Student: The target is the methanogenesis regulatory protein FilR1 middle domain-containing protein from Methanolobus: MKKSLLDVIFASGKRKNTLLLLREGSQEMKVLLQSMDTTRQALLPQLKILEENYLITRYGDTYELTPISKLIVNEMAPFVETLKVLDSNMDFWGERDLRFIPPELLDRIRELDPYQINEPAISNIHELNRDFTETSASSKCMCAVTNIFHPNFMELFALWTGNKVKITMVISEDLYNKLKTQNRDDFQQLLDNEYIRFKLYSKPFDFVYFALNDRCLLITMLRKDGWYDNKELISFSRSAINWGRNLLEYYEHSSTPITSID

The starting nanobody is: EVQLVESGGGVVQPGGSLRLSCAASGFAVRLLYLYWYRQAAGIERELIASILSERVRFYVDSVKGRFTISRDNSENTMYLQMNSLRAEDTGLYYCAAHNPLGPLDELYWGQGTLVTVSS

Here is the predicted structure of the unmutated complex.
């Protein structure tokens, strides 16, 4: 029985990675060897298999994708990138409630790469991530969509506005009711600050918060069972920040400005 | 001013259950961040559970799955349901509260209620 293209491509890491590397264009053997940290003796048999299956062509010591394999790689590359994002933290992802992410952004989850999952020490559990707070202080803006204020937010707002950081806070209805009832004077002080804007998101809130600045994206999700397990996702990548900005725009579109209390 | 009064402590056998109550006055519990701490003999007071909103609840690993924090806004009371109690759960249990925009180190404390798990 002839081996399927699925087996030809994915049964060998060398064959899979060769096709992905050639996505960027023709590559010499020496570049392939260096990129995969392998030897000519180990790679040549794999290249021959790809060639015999019409997936690559060879000109001298240079290799390129065939038109058929270009079609395959255009589908395969996003799939492999999505697996990379999920695979390193599958227990985390399998336990998360992802309903707060609209389908079009969930389809682009690979854009979060690279990222880290942090679990802060118990002593710091209710404090905002320190990398995020420090990078916000040197950013032009800090934006958050949140169901909670961390207990040190008044101190942070003072630091950030003192550095002329523009702050946008999209808050849940539950948080708004707490602030206007329990913290009315402090909340009014924040509303009066020229660097701070608040918006009300009146729809259901299925996560804890996410926030972004010029330098990073920070996300805290609920588990599927509704519990918070003290885990947060942070990414410093440009693609993750852009992804996070699109997520912010999704929530802002359904939000209304808070200009006065009542 | 917020005042917190714990109740429900007592002596229980290993594997047993207790429900602690924390009655609040001066503020509505729905507007506060609420916590349970415990203190075993010779050890610093430690956070064991918190509720910041209906959807944001935290438990330390030693109590996860056994303890449940909750609140009843109509009774202005927070609860800690403690199941499958162990000897190491013995200690003085405190409820605490924090105003969401208040200073980070300004918690309101109850007096504590004693839980003894004896074999």
């Amino acid at each position: 029985m002839k081996k399927s293209l699925l087996d030809v491509i994915f049964a060998s890491g060398k064959r899979k990675n060769t096709l992905l590397l050639l996505r960027e264009g023709s590559q010499e053997m020496k570049v392939l060897l260096q990129s995969m940290d392998t030897t000519r003796q180990a790679l040549l048999p794999q290249l021959k298999i790809l060639e015999e299956n019409y997936l690559i062509t060879r000109y001298g010591d240079t290799y390129e994708l065939t038109p058929i394999s270009k079609l395959i790689v255009n589908e395969m590359a996003p799939f492999v990138e999505t697996l990379k994002v999920l695979d390193s933290n599958m227990d985390f992802w399998g336990e998360r409630d992802l309903r707060f992410i609209p389908p079009e952004l969930l389809d682009r989850i690979r854009e979060l790469d690279p990222y880290q999952i942090n679990e802060p020490a118990i002593s710091n559990i209710h404090e905002l991530n320190r990398d995020f707070t420090e990078t916000s202080a040197s950013s032009k803006c800090m934006c958050a969509v949140t169901n909670i204020f961390h207990p040190n937010f008044m101190e942070l707002f003072a630091l950030w506005t003192g550095n002329k950081v523009k702050i946008t806070m999209v808050i849940s209805e539950d948080l708004y009711n707490k602030l206007k009832t329990q913290n009315r004077d402090d909340f009014q002080q924040l509303l009066d600050n020229e660097y701070i804007r608040f918006k009300l998101y009146s729809k259901p809130f299925d996560f804890v918060y996410f926030a972004l600045n010029d330098r990073c994206l920070l996300i805290t999700m609920l588990r599927k069972d509704g519990w918070y397990d003290n885990k947060e996702l942070i990414s410093f990548s440009r693609s993750a920040i852009n992804w996070g900005r699109n997520l912010l725009e999704y929530y802002e579109h359904s939000s209304t400005p808070i200009t006065s209390i009542d | 001013e917020v005042q917190l009064v714990e109740s429900g402590g007592g002596v229980v056998q290993p594997g047993g259950s207790l429900r602690l109550s924390c009655a609040a006055s001066g503020f509505a519990v729905r507007l506060l961040y609420l916590y349970w701490y415990r203190q075993a003999a010779g050890i610093e007071r430690e956070l064991i559970a918190s509720i910041l909103s209906e959807r944001v609840r935290f438990y330390v690993d030693s109590v996860k799955g056994r303890f449940t924090i909750s609140r009843d806004n109509s009774e202005n009371t927070m609860y800690l349901q403690m199941n499958s109690l162990r000897a190491e759960d013995t200690g003085l249990y405190y409820c605490a509260a924090h105003n969401p925009l208040g200073p980070l180190d300004e918690l309101y404390w109850g007096q504590g209620t004693l839980v003894t798990v004896s074999s």

Tutor: Structures and outcomes alike come from computational prediction, with nothing measured in an assay.

Student: Numbering sequentially along each chain, take binder swaps S53G and P100V. Ser53 in CDR2 hydrogen-bonds to target Asn147, while Pro100 in CDR3 grazes target residues including Phe149 and Lys178. Is predicted binding tighter, looser or the same?

Tutor: Looser, so the start remains the parent. The mutant has no reliable placement, so its contacts are unknown, and neither swap can be blamed alone.

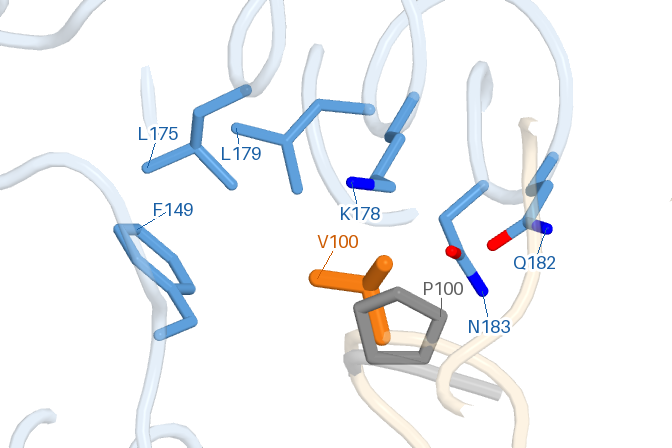
P100V, old side chain gray and new orange, with target residues including Phe149, Lys178 and Asn183 in blue. Only one of the repeated predictions is pictured each time, with dashes for its possible hydrogen bonds; the text counts only contacts that most of the models share.

Student: R30K changes CDR1's Arg30, which brushes target Lys178, and S53G again removes the serine bonded to target Asn147. Is this mutant predicted to bind more poorly than the parent?

Tutor: Yes, far more poorly, with no dependable bound structure. Both mutants share Gly53, hinting that glycine makes CDR2 too flexible, though neither isolates it.

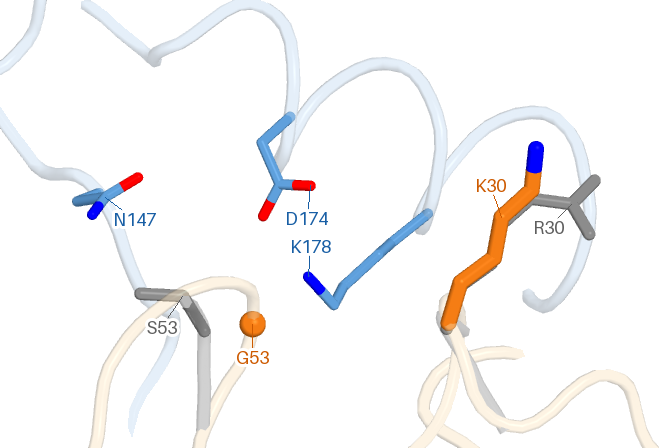
R30K and S53G laid onto the parent's pose, with target Asn147, Asp174 and Lys178.

Student: CDR3's Asn99 hydrogen-bonds to target Asn183. How would you characterise the outcome of N99H?

Tutor: Predicted binding is about unchanged, and the parent stays. Histidine only skims target Gln182 and Asn183, so that hydrogen bond seems dispensable.

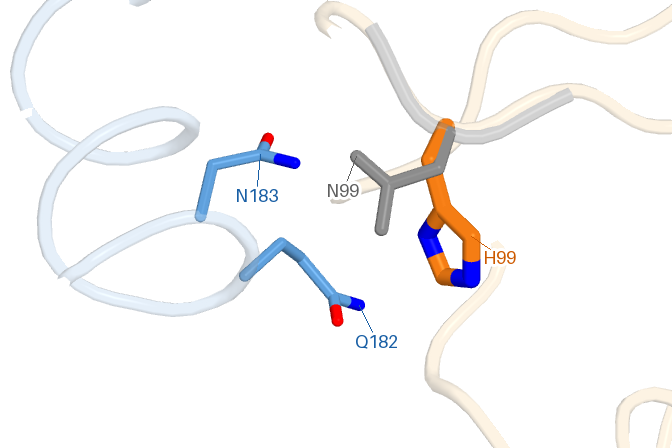
N99H beside target Gln182 and Asn183.

Student: CDR3's Leu101 nestles against target Phe149, Met154, Leu179, Asn183 and Asp186. Would I regret ordering L101E?

Tutor: Probably; predicted binding gets far worse. No trustworthy complex emerges, but glutamate would plausibly bury a charge in a largely hydrophobic pocket, beside the target's negative Asp186.

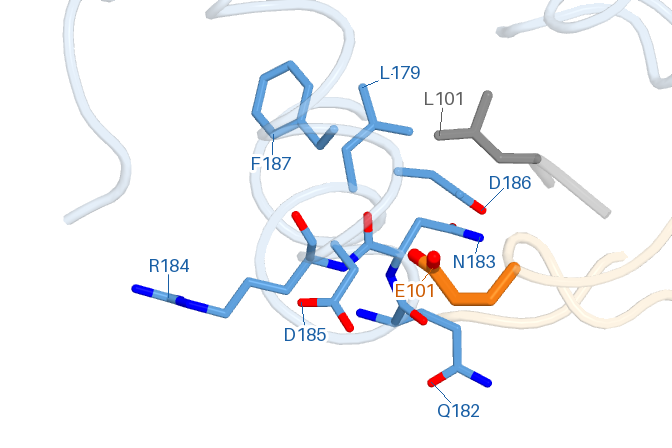
L101E laid onto the parent's pose, with target Leu179, Asn183, Asp186 and Phe187.

Student: How does R30D, replacing the arginine that brushes target Lys178, alter the interaction?

Tutor: The predicted interaction is greatly enhanced, and this becomes the parent. Asp30 makes a backbone hydrogen bond with target Lys178. Binder Leu32 and Asn99 gain contacts with target Gln182, while binder Phe27 loses its own. Replacing a positive charge with a negative one near the lysine probably relieves repulsion.

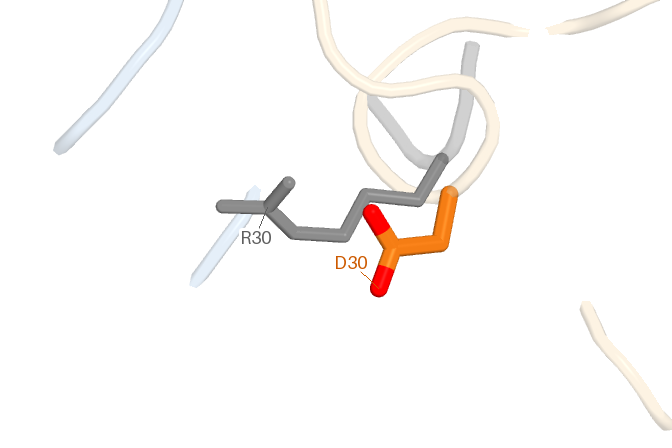
R30D, with no target residue close enough to be drawn.

Student: S50Y changes CDR2's Ser50, now just grazing target His126, and L101K replaces the leucine against target Phe149, Met154 and Leu179. What is the verdict?

Tutor: Much looser predicted binding, without a credible placement. Lysine probably suits the greasy pocket as poorly as glutamate does, though tyrosine might also crowd the interface.

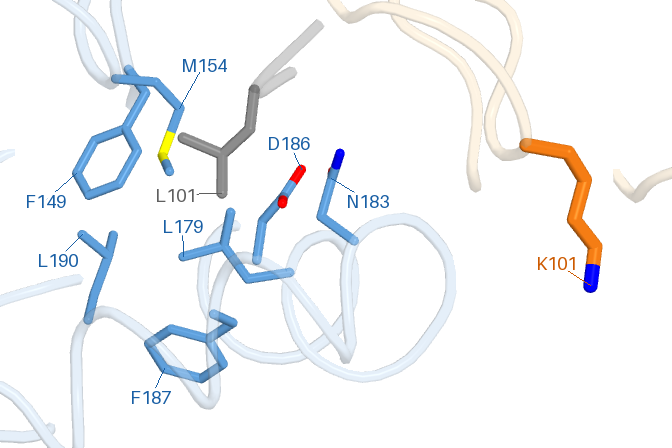
L101K laid onto the parent's pose, with target Phe149, Met154 and Leu179.

Student: L101Y replaces that same pocket leucine, and P103M replaces a CDR3 proline lightly touching target Pro151. Is this a poorer binder?

Tutor: Yes, it is predicted to be far poorer. Tyr101 lies against target Phe149, Leu175, Lys178 and Leu179, while Met103 takes over the contact with target Met154. The binder shifts, and its Asp30 loses the bond to target Lys178. Tyrosine may fit the pocket badly, but either swap could drive the move.

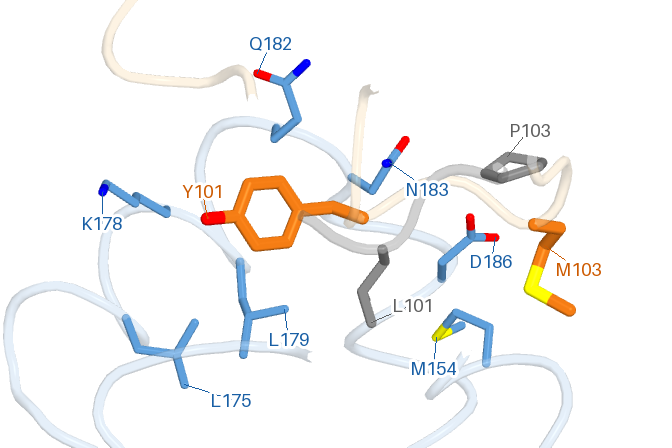
L101Y and P103M, with target Met154, Leu175, Leu179 and Asp186.

Student: CDR3's His98 rests on target Pro151, which binder Pro103 grazes. What is the outcome of H98L with P103S?

Tutor: Improved predicted binding, so both carry forward. Leu98 still meets target Pro151, and binder Ser103 and Gly102 hydrogen-bond to target Asn152, the glycine backbone to backbone. Binder Leu101 also reaches target Leu190. Leucine may suit the nonpolar proline ring, and losing Pro103 may let the loop settle, but the credit cannot be divided.

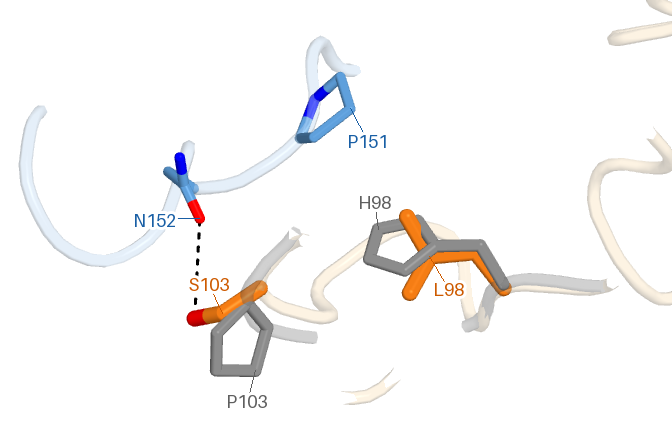
H98L and P103S beside target Pro151 and Asn152.

Student: S53A removes the hydroxyl from the serine bonded to target Asn147, and P100V replaces a proline now against target Lys178. Would I regret ordering the pair?

Tutor: No, predicted binding improves, making this the parent. Ala53 only skims target Asn147 and its surroundings, while Val100 contacts target Leu175, Lys178 and Leu179. Binder Tyr37 gains a hydrogen bond to target His126, though Ser103 loses its bond to target Asn152. Valine may cover the helix better. It fares worse alongside Gly53, suggesting that alanine steadies CDR2 where glycine cannot, although the parents differ.

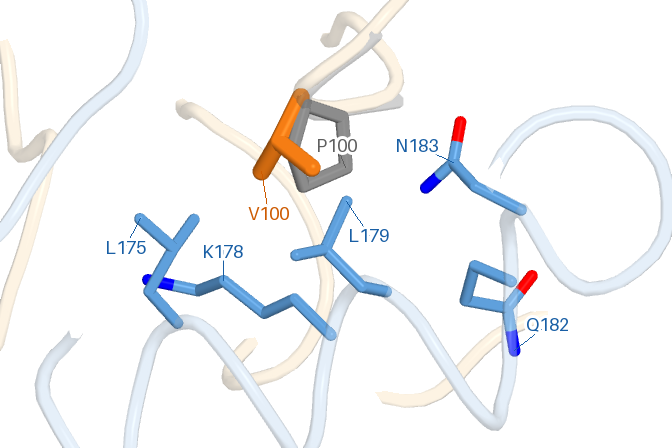
P100V beside target Leu175, Lys178 and Leu179.

Student: Binder Leu98 sits on target Pro151, and Ser103 now brushes target Asn152. What do L98W and S103I do to the interaction?

Tutor: It is predicted to be greatly diminished. Trp98 still touches target Pro151, Ile103 finds no stable partner, and binder Tyr37 and Leu52 lose hydrogen bonds. The added bulk may unseat neighbouring contacts.

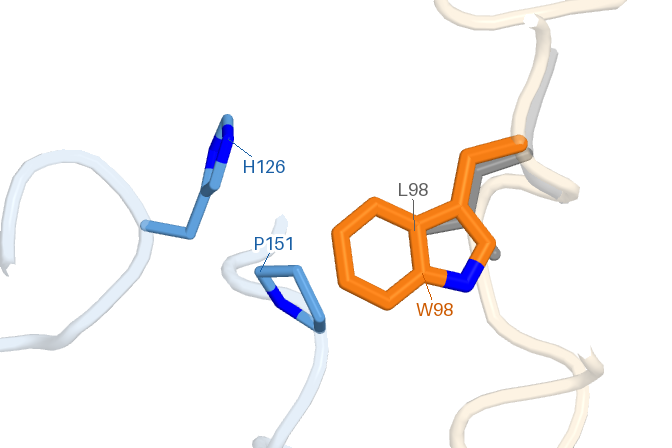
L98W with target His126 and Pro151.

Student: CDR2's Leu52 leans on target Ile148 and makes a backbone hydrogen bond with target Lys178. Is L52M tighter, looser or the same?

Tutor: About the same in the prediction, so leucine stays. Methionine keeps both contacts, probably because it is similarly sized and nonpolar.

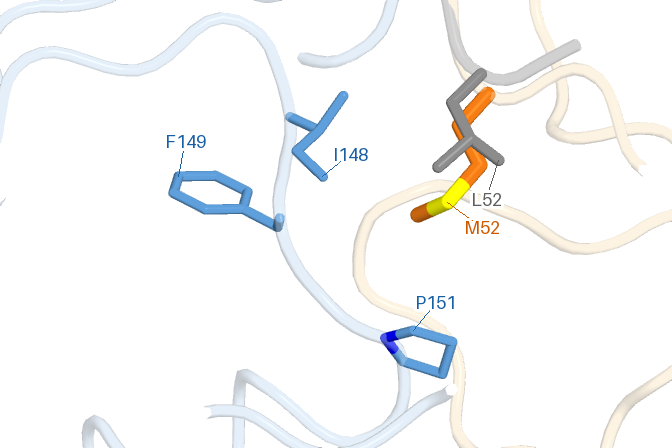
L52M with target Ile148, Phe149 and Pro151.

Student: CDR1's Phe27 lies against target Gln182 in this parent. Does F27L make a poorer binder?

Tutor: No, it is predicted to be roughly equivalent, and the parent stands. Leucine also meets target Gln182, so the aromatic ring appears unnecessary.

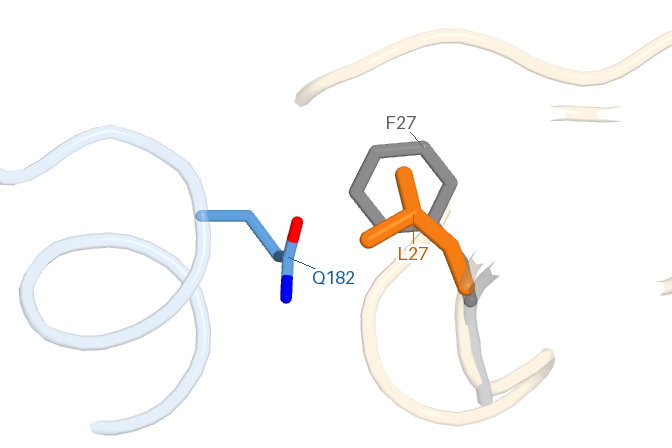
F27L beside target Gln182.

Student: CDR2's Val56 contacts target Val208 and Tyr228, and binder Val100 covers target Leu175, Lys178 and Leu179. How would you describe V56I with V100P?

Tutor: Essentially unchanged predicted binding, and neither is kept. Ile56 adds target Asn147, while Pro100 retains only target Lys178. A gain may offset a loss, or valine's extra contacts at 100 may matter little.

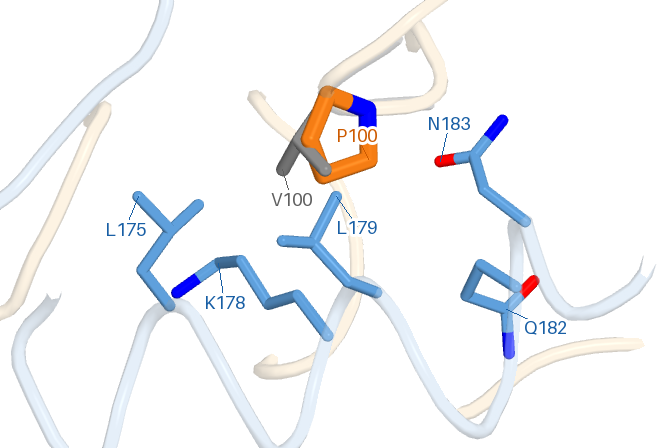
V100P with target Leu175, Lys178 and Leu179.

Student: Binder Leu101 fills the pocket around target Phe149 and Leu190, and Gly102 bonds to the backbone of target Asn152. Would I regret L101F with G102W?

Tutor: Probably; computed binding gets worse. Phe101 stays in the pocket, trading target Leu190 for Phe187. Trp102 loses the backbone bond and merely grazes target Pro151. Glycine may permit a loop shape that tryptophan resists, though phenylalanine could also cost something.

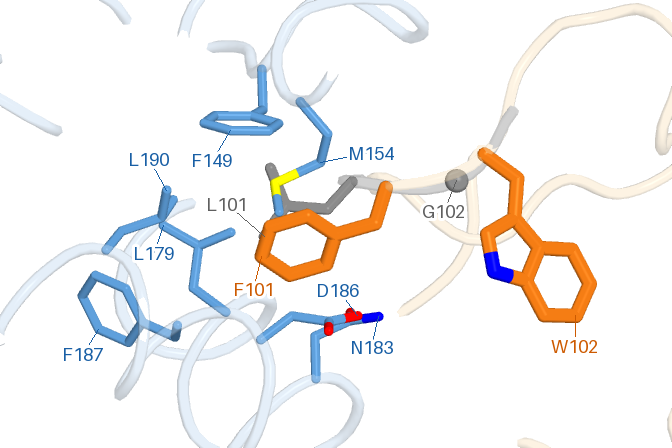
L101F and G102W, with target Phe149, Met154, Phe187 and Leu190.

Student: CDR1's Leu31 rests along target Lys178, Thr181 and Gln182. How does L31E, together with L101F in the pocket, alter the interaction?

Tutor: The modelled interaction is diminished. Glu31 hydrogen-bonds to target Gln182 but stops touching Lys178. Phe101 keeps leucine's partners, yet binder Tyr37, Leu52 and Leu98 lose contacts. Both Phe101 mutants fare worse, so the ring may be too bulky, but it is never tested alone.

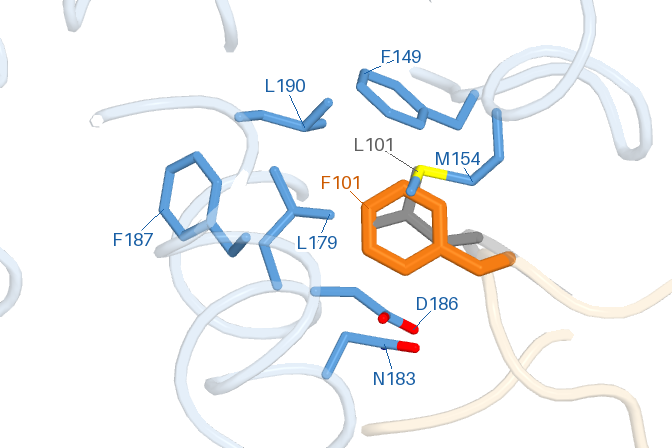
L101F with target Phe149, Met154, Leu179 and Leu190.

Student: L52Y replaces the CDR2 leucine contacting target Ile148 and Lys178. What is your verdict?

Tutor: Far looser predicted binding, with no reliable structure to inspect. Since methionine is tolerated, tyrosine's large, rigid ring probably lacks room.

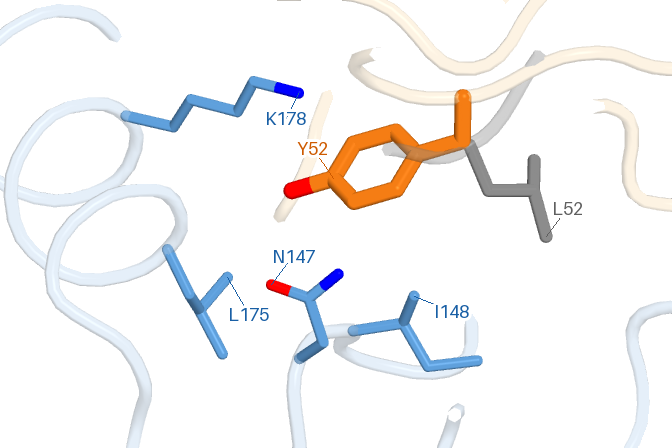
L52Y laid onto the parent's pose, with target Asn147, Ile148, Leu175 and Lys178.

Student: Which design is best overall?

Tutor: The parent carrying R30D, S53A, H98L, P100V and P103S. Its interface is confidently modelled, and it is predicted to bind far better than the start: EVQLVESGGGVVQPGGSLRLSCAASGFAVDLLYLYWYRQAAGIERELIASILAERVRFYVDSVKGRFTISRDNSENTMYLQMNSLRAEDTGLYYCAALNVLGSLDELYWGQGTLVTVSS

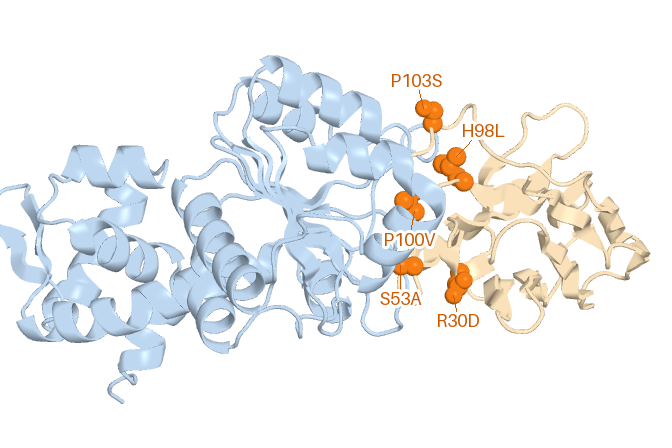
The final complex, target pale blue and binder pale orange, with side chains that differ from the start as orange spheres.

Student: What does this target want from a binder?

Tutor: The predictions favor leucine at binder position 101, in the pocket lined by target Phe149, Met154, Leu179 and Leu190, and aspartate over arginine at 30, near target Lys178. They also favor a medium nonpolar side chain at 52, against target Ile148. Binder Ala53, Leu98, Val100, Gly102 and Ser103 have support only from paired swaps. Binder Arg55, Arg57, Phe58 and Tyr59 engage the patch around target Asp206, Trp227 and Tyr228, but their importance is untested.

Binder positions 27 and 99 appear to tolerate modest changes. The predictions argue against glutamate at 101 and tyrosine at 52 and, less directly, against lysine or aromatics at 101, glycine at 53, and bulky side chains at 98, 102 and 103.